Engineer: The target is a LuxR-family two-component transcriptional regulator from Chitinophagaceae: MKRKISVAIADDHLMLRKGVVSLLRLEYDFQLLFEADNGSQVVSELTNRKIPDVLILDINMGEGKDGFETAQWVTNHFPQIKILALSMYQDETSILKMIQAGAKGFITKNEDPLNLILAIRQVFNNEVYLPAALSKKIFQGIQDNVLVPAGASPVLTERERKFLSLLRLSFTYKEIADKMHISPQTVHDYRKNLIKKLAVKGKVGLVVYATENDI

The starting design is a 67-residue minibinder: SPPPLSPEDRERVVSIVRRIFELSRRLHEGDGLTEEERIEIEEEMRDLLAELDRLLKKRDEDDDDDQ

Folding the sequences together gives this model.
């Protein structure tokens, strides 16, 4: 088949979106079908029969809510569209949520931009794309057996909830210390105490707990 | 078919997009950025986009031999 792969992109950051479009122009067999700033524009374009083979979808649109909701809507109404998620974060939680929303591939903005081109081709061909580094993190998280304890939920202080929320957003411990105005030793104490309190293992266990408890 | 960009120009496009991705991440993580810092980042991104446009227009102009 000699037809071009039709691609659309939804990302609410204009300059980033223009950069991605420039990458697509490197490939003669890609055709840009539309650009969108938000989920409502995606819905409008699809409803007007501009149906791409691959939709590149920034999951950070609307501080995350719009991106996930758009993915779910597209999967429900246009399951033939291959969703390739584009994310600021490398955390296992965001990957899982997008897979559950129907994404067939996942790319972070820290990767080699040429991996976006490879990912488009793979999801178009009914393959799944997940960078090896992220695959390793997800596999290790499963092997570490990070389970939420049965029974009564532990009571978390407001500061403990803040720590978990920042960890879930993939901030480093140094960044968390700065954002919470505490010492690195105090961050270590939060980590150690929460691991014990929640009966989880390591950083991945804390992130899974925060996700499952909507922190 | 139009000829591909030179290997050097193709690598420059990729390098520019990598920088745009980094700058976008800094704007998103934005706590502690001053307004001046945000403006500077956006100006750099705009300059990078202008260079992308020139590189891709250079390819298009090389195909226009019918003058």
């Amino acid at each position: 088949m000699k037809r071009k792969i039709s691609v659309a992109i939804a990302d609410d950051h204009l300059m980033l979106r223009k950069g991605v479009v420039s990458l697509l122009r490197l490939e003669y067999d890609f055709q840009l079908l539309f650009e969108a700033d938000n989920g409502s524009q995606v819905v409008s374009e699809l409803t007007n029969r501009k149906i791409p083979d691959v939709l590149i979808l920034d999951i950070n649109m609307g501080e995350g809510k719009d991106g996930f909701e758009t993915a779910q809507w597209v999967t429900n109404h246009f399951p033939q569209i291959k969703i390739l998620a584009l994310s600021m974060y490398q955390d296992e939680t965001s990957i899982l949520k997008m897979i559950q929303a129907g994404a067939k591939g996942f790319i972070t903005k820290n990767e080699d931009p040429l991996n976006l081109i490879l990912a488009i081709r793979q999801v178009f061909n009914n393959e799944v794309y997940l960078p090896a580094a992220l695959s390793k993190k997800i596999f290790q998280g499963i092997q570490d057996n990070v389970l939420v304890p049965a029974g009564a939920s532990p009571v978390l202080t407001e500061r403990e909830r803040k720590f978990l929320s920042l960890l879930r957003l993939s901030f480093t411990y140094k960044e968390i210390a700065d954002k919470m105005h505490i010492s690195p030793q105090t961050v270590h104490d939060y980590r150690k105490n929460l691991i014990k309190k929640l009966a989880v293992k390591g950083k991945v266990g804390l992130v899974v707990y925060a996700t499952e408890n909507d922190i | 078919s139009p000829p591909p960009l030179s290997p050097e120009d193709r690598e420059r496009v990729v390098s520019i997009v990598r920088r745009i991705f980094e700058l976008s991440r800094r704007l998103h993580e934005g706590d502690g950025l001053t307004e001046e810092e945000r403006i500077e980042i956006e100006e750099e991104m705009r300059d990078l986009l202008a260079e992308l446009d020139r590189l891709l227009k250079k390819r298009d102009e090389d195909d226009d031999d019918d003058q």

How does it sit?

Analyst: It lays two helices against the target. On binder helix 1, V13, V14, V17, I20 and F21 cover a largely nonpolar surface that includes the target's L16, G19, L23, L26, P113 and L114. The binder's R10 and R18 form salt bridges with target E27 and D112, respectively. Binder helix 2 runs alongside, past target M15, K18, S22 and R25. All structures and outcomes here are computed, and none has been checked by experiment.

Engineer: With that design as the parent, what does V14→I do?

Analyst: The modelled interaction stays about the same. Valine touches the target's P113 and L114, while the longer isoleucine keeps L114 and trades P113 for L26. Binder R25 also leaves target M88. One nonpolar contact seems about as useful as another here.

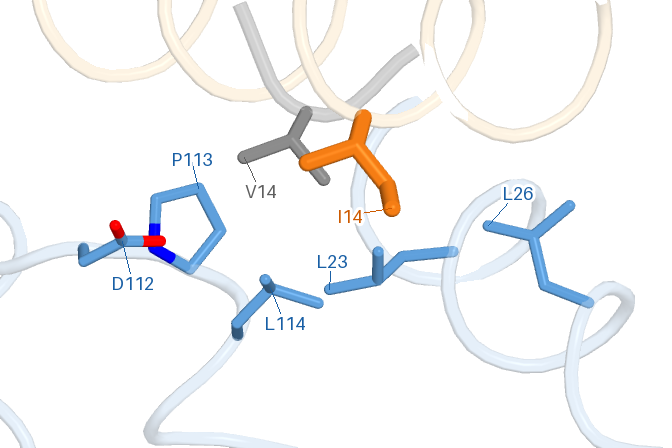
V14→I near target L26, P113 and L114, with the old side chain gray, the new one orange and target residues blue. Dashes in these pictures mark polar contacts in a single prediction; the text goes by what most predictions agree on, which may be fewer bonds.

Engineer: What about D60→N?

Analyst: There is no real change in predicted strength. Removing the charge ends the salt bridge with target R25, and asparagine finds no lasting partner. Binder R59 also ceases to sit close to that arginine, so lost attraction and relieved repulsion may offset each other.

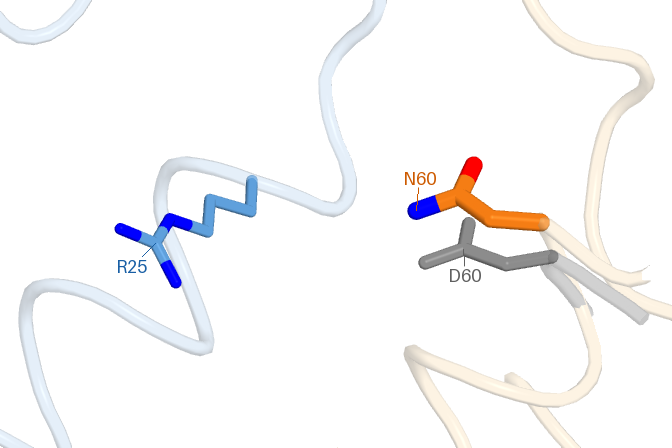
D60→N shown with target R25.

Engineer: And V13→Y?

Analyst: The modelled interaction holds level. Tyrosine keeps valine's contact with target L26 and reaches S22, hydrogen-bonding to its backbone, while binder D53 pairs with target R25. However, binder I20, F21 and L52 lose touch with target L16, K109 and S22, respectively, which may cancel the gains.

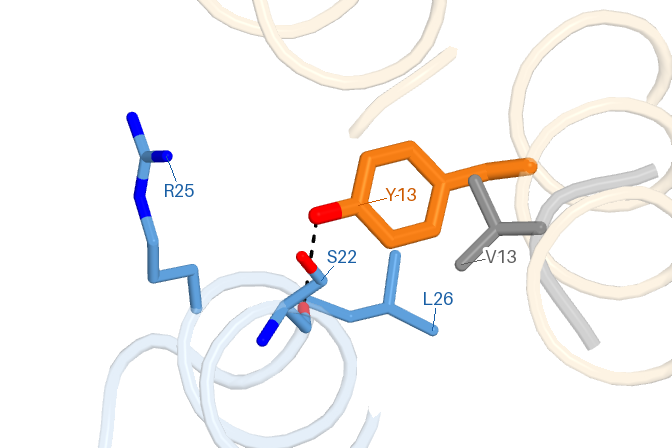
V13→Y beside target S22, R25 and L26.

Engineer: How does V17→K fare?

Analyst: The modelled interaction gets much weaker, and the binder can no longer be placed reliably. Valine nestles against the target's G19, L23 and P113. A long, charged side chain probably suits this nonpolar spot poorly, as burying a charge without a partner is costly.

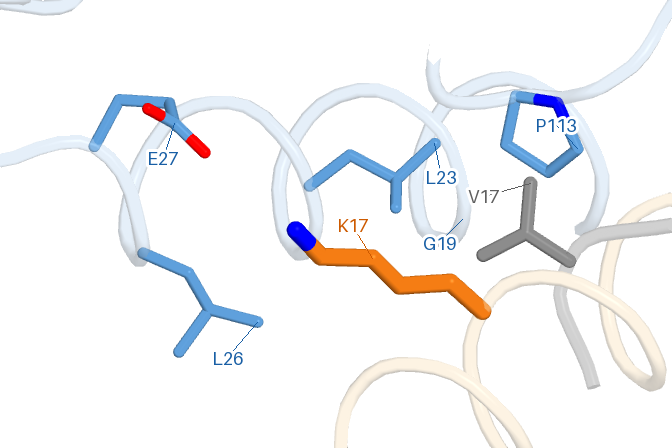
V17→K with target G19, L23 and P113.

Engineer: What happens with I20→Y?

Analyst: It makes the modelled interaction far weaker. Isoleucine rests against target L16, whereas tyrosine lies against M15 and G19 and hydrogen-bonds to the M15 backbone. Despite some other new contacts, binder F21, S24 and R25 lose links to target K109, L16 and N110, respectively. The ring may be too bulky, disturbing how the rest of helix 1 settles.

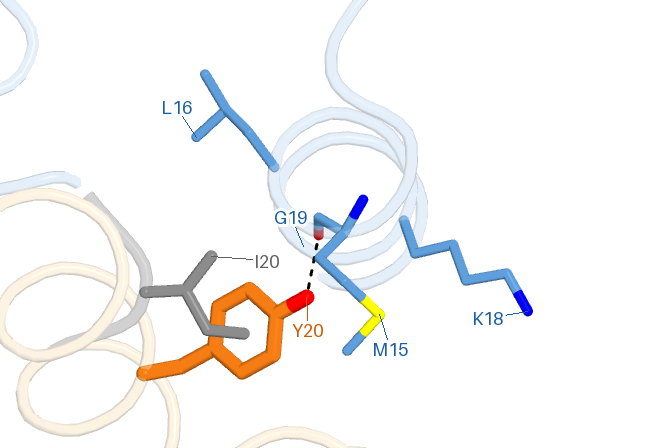
I20→Y among target M15, L16 and G19.

Engineer: Does R59→H make a difference?

Analyst: Not an appreciable one in the modelled interaction. Arginine hydrogen-bonds to the backbone of target R25 but also brings two positive charges together. Histidine drops both and only grazes target Y28, while binder L5 picks up target L26. The exchange looks roughly even.

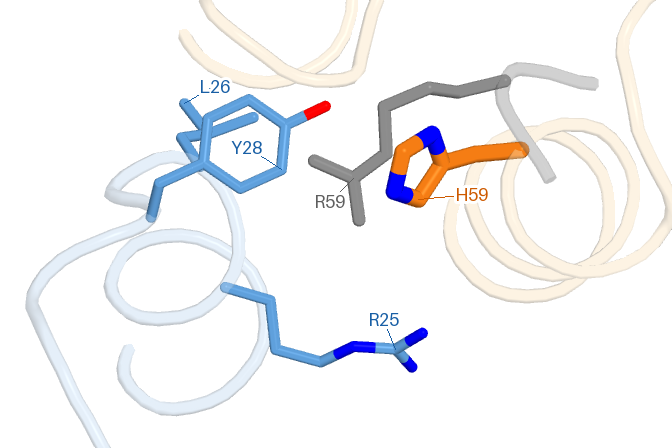
R59→H near target R25, L26 and Y28.

Engineer: What about reversing a charge with E42→K?

Analyst: Predicted strength is essentially unchanged. Both side chains lean on target M15, presumably through their carbon stems, so the charge at the tip seems to matter little.

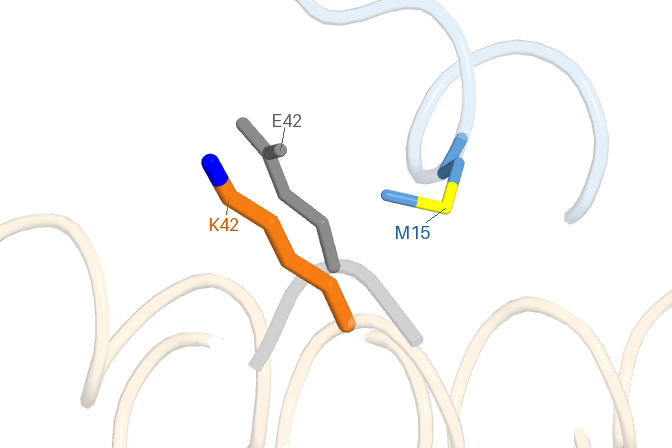
E42→K next to target M15.

Engineer: And L49→S?

Analyst: The modelled interaction is about as strong as the parent's. Leucine touches target M15 and K18. Serine gives up that packing but hydrogen-bonds to K18, which also gains a salt bridge with binder D53, while binder S24 leaves target L16. Polar contacts with the lysine may make up for the lost packing.

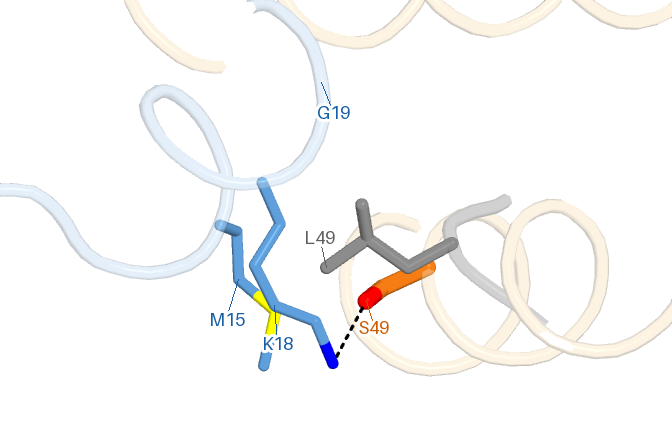
L49→S with target M15 and K18.

Engineer: What comes of H28→K?

Analyst: It leaves the modelled interaction much as it is. Histidine contacts target M88 and Y89, with a hydrogen bond to the latter. Lysine keeps M88 and swaps Y89 for H13, suggesting that the Y89 bond is dispensable.

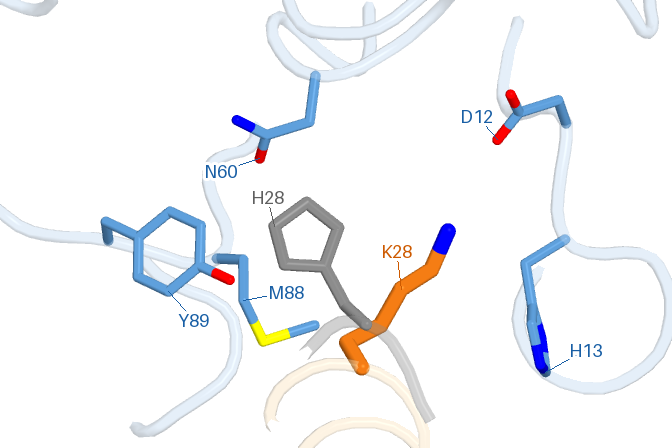
H28→K near target H13, M88 and Y89.

Engineer: How about V17→W?

Analyst: The modelled interaction weakens sharply, with no trustworthy arrangement of the complex. Tryptophan is hydrophobic, but probably far too large for valine's place against target G19, L23 and P113. Glycine has no side chain, so it lets a helix come close, and bulk opposite it could prevent that approach.

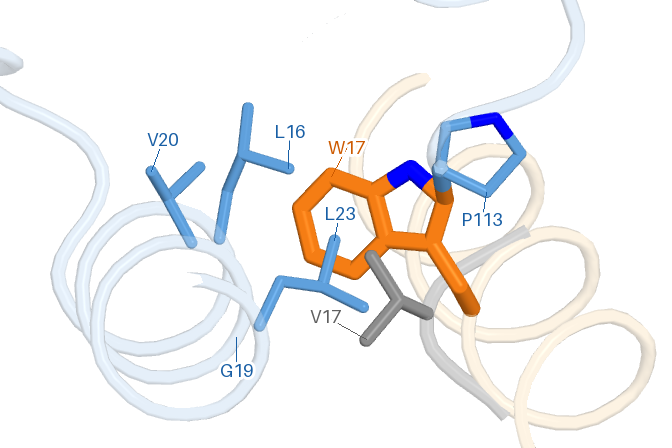
V17→W among target G19, V20, L23 and P113.

Engineer: What does R18→V do?

Analyst: The modelled interaction gets weaker. Valine retains arginine's contact with target P113 but cannot form the salt bridge with D112, and binder R25 loses its hydrogen bond to target N110. The charge pair likely helps hold helix 1 against this target loop.

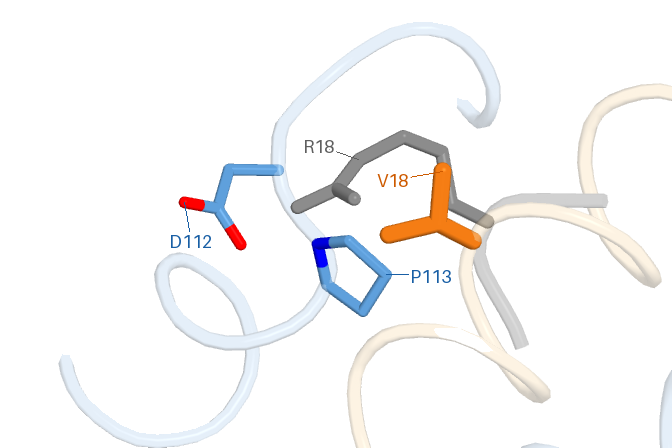
R18→V beside target D112 and P113.

Engineer: And L56→A?

Analyst: Predicted strength hardly moves. Leucine lies against target S22 and R25, and alanine is too short to keep steady contact with either. Leucine's packing there apparently contributes little.

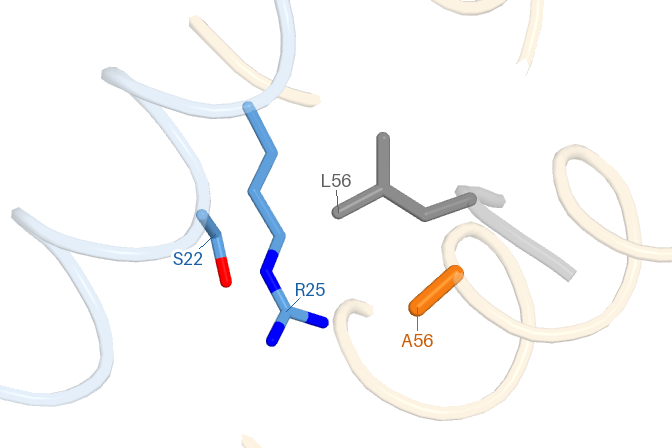
L56→A with target S22 and R25.

Engineer: What is the effect of S24→V?

Analyst: The modelled interaction comes out about even. Valine keeps serine's contact with target L16 and adds H13, but binder I20 loses L16. The small addition seems to redistribute packing more than it builds on it.

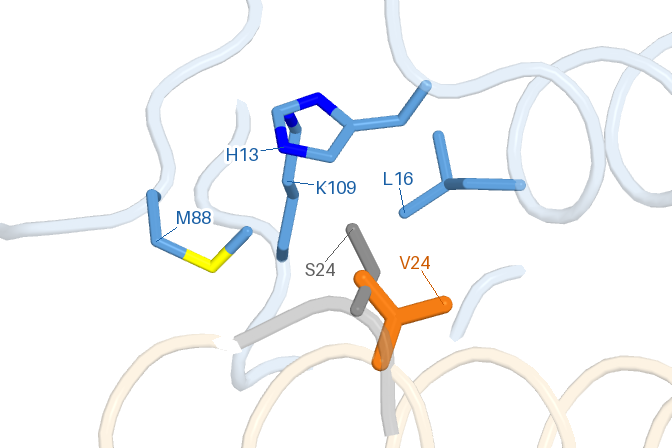
S24→V near target H13, L16, M88 and K109.

Engineer: What about D31→Y?

Analyst: No meaningful shift appears in the modelled interaction. This position is in the binder's loop, and neither aspartate nor tyrosine makes sustained contact with the target, so the ring has little chance to contribute.

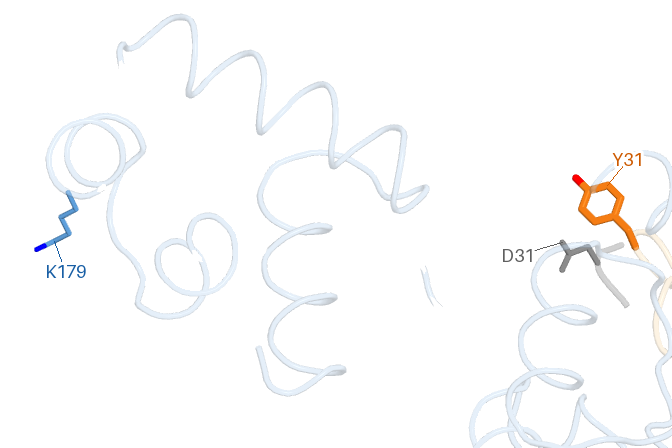
D31→Y shown with target K179.

Engineer: How does S24→Y fare?

Analyst: The modelled interaction gets stronger, and this variant becomes the parent. Serine touches only target L16, while tyrosine fits against H13, L16, M88 and K109 and hydrogen-bonds to H13 and K109. Since valine makes no difference here, the gain probably comes from the longer reach, the broad ring and its polar tip, though their shares can't be separated.

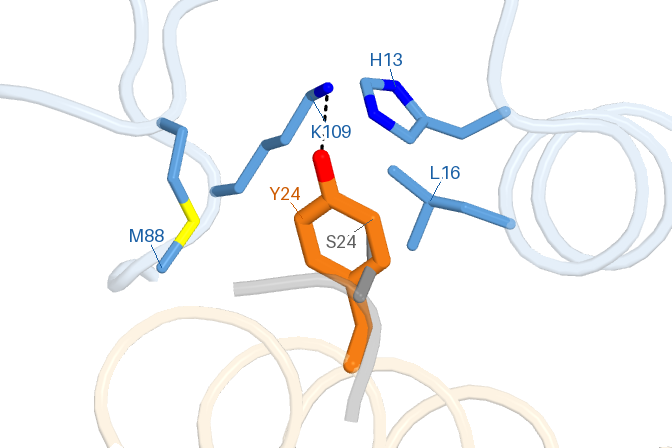
S24→Y among target H13, L16, M88 and K109.

Engineer: On that parent, what does V17→Q do?

Analyst: It makes the modelled interaction weaker. Glutamine touches the same target G19, L23 and P113 as valine, but binder Y24 and H28 lose hydrogen bonds to target H13. A longer, polar side chain likely sits awkwardly in this nonpolar spot. Together with lysine and tryptophan, it suggests a need for something both compact and hydrophobic.

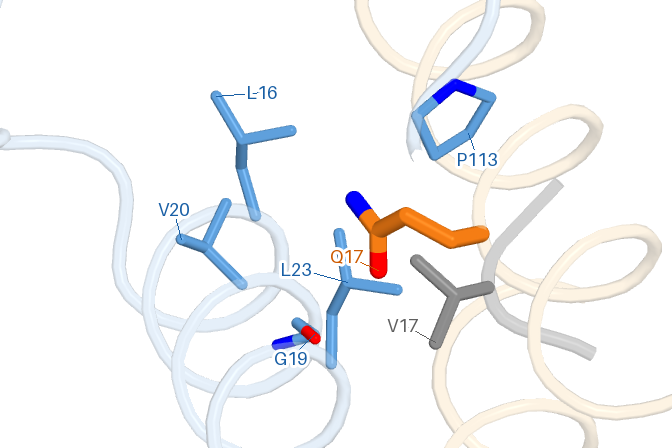
V17→Q with target G19, L23 and P113.

Engineer: And L56→F?

Analyst: The modelled interaction strengthens, so this mutation is kept along with Y24. Phenylalanine meets the same target S22 and R25 as leucine, so the contacts alone don't explain the gain. A flat ring may lie against arginine in a way that neither leucine nor alanine can.

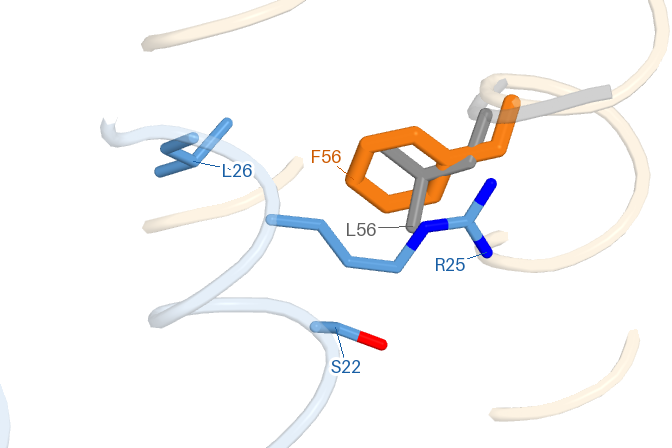
L56→F beside target S22, R25 and L26.

Engineer: Which design comes out best overall?

Analyst: The one carrying S24→Y + L56→F. Its modelled interaction is far stronger than the starting design's, and its interface is predicted with confidence. Its sequence is: SPPPLSPEDRERVVSIVRRIFELYRRLHEGDGLTEEERIEIEEEMRDLLAELDRLFKKRDEDDDDDQ

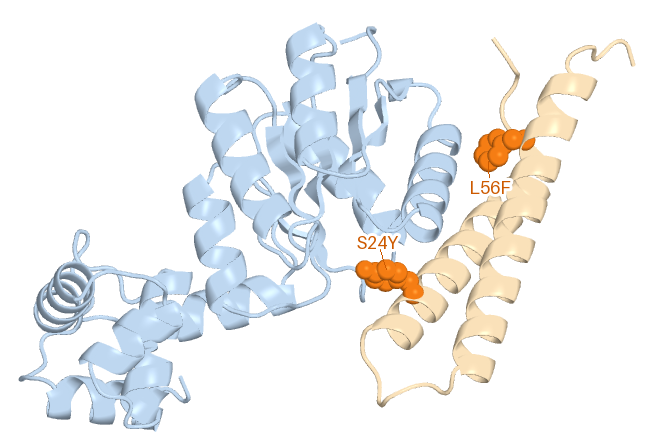
The whole final complex, with the target pale blue, the binder pale orange and the side chains of S24→Y + L56→F as orange spheres.

Engineer: So what does this target want from a binder?

Analyst: The predictions favor a closely fitted, nonpolar center on binder helix 1. That means a compact hydrophobic residue such as valine at 17, facing target G19, L23 and P113, and an aliphatic one such as isoleucine at 20, against target L16. Binder F21 shares that surface, though no variant tests it. Around this center they favor arginine at 18 to pair with target D112, tyrosine at 24 to reach target H13, M88 and K109, and phenylalanine at 56 against target S22 and R25.

Binder positions 13, 14, 28, 31, 42, 49, 59 and 60 tolerate the mutations tried, with no predicted gain. The changes to avoid are charge, polarity or bulk at 17, a large ring at 20, and loss of the salt bridge at 18. In these models, aromatic rings help at particular sites flanking the center, while crowding the center weakens the interaction even when it adds a hydrogen bond.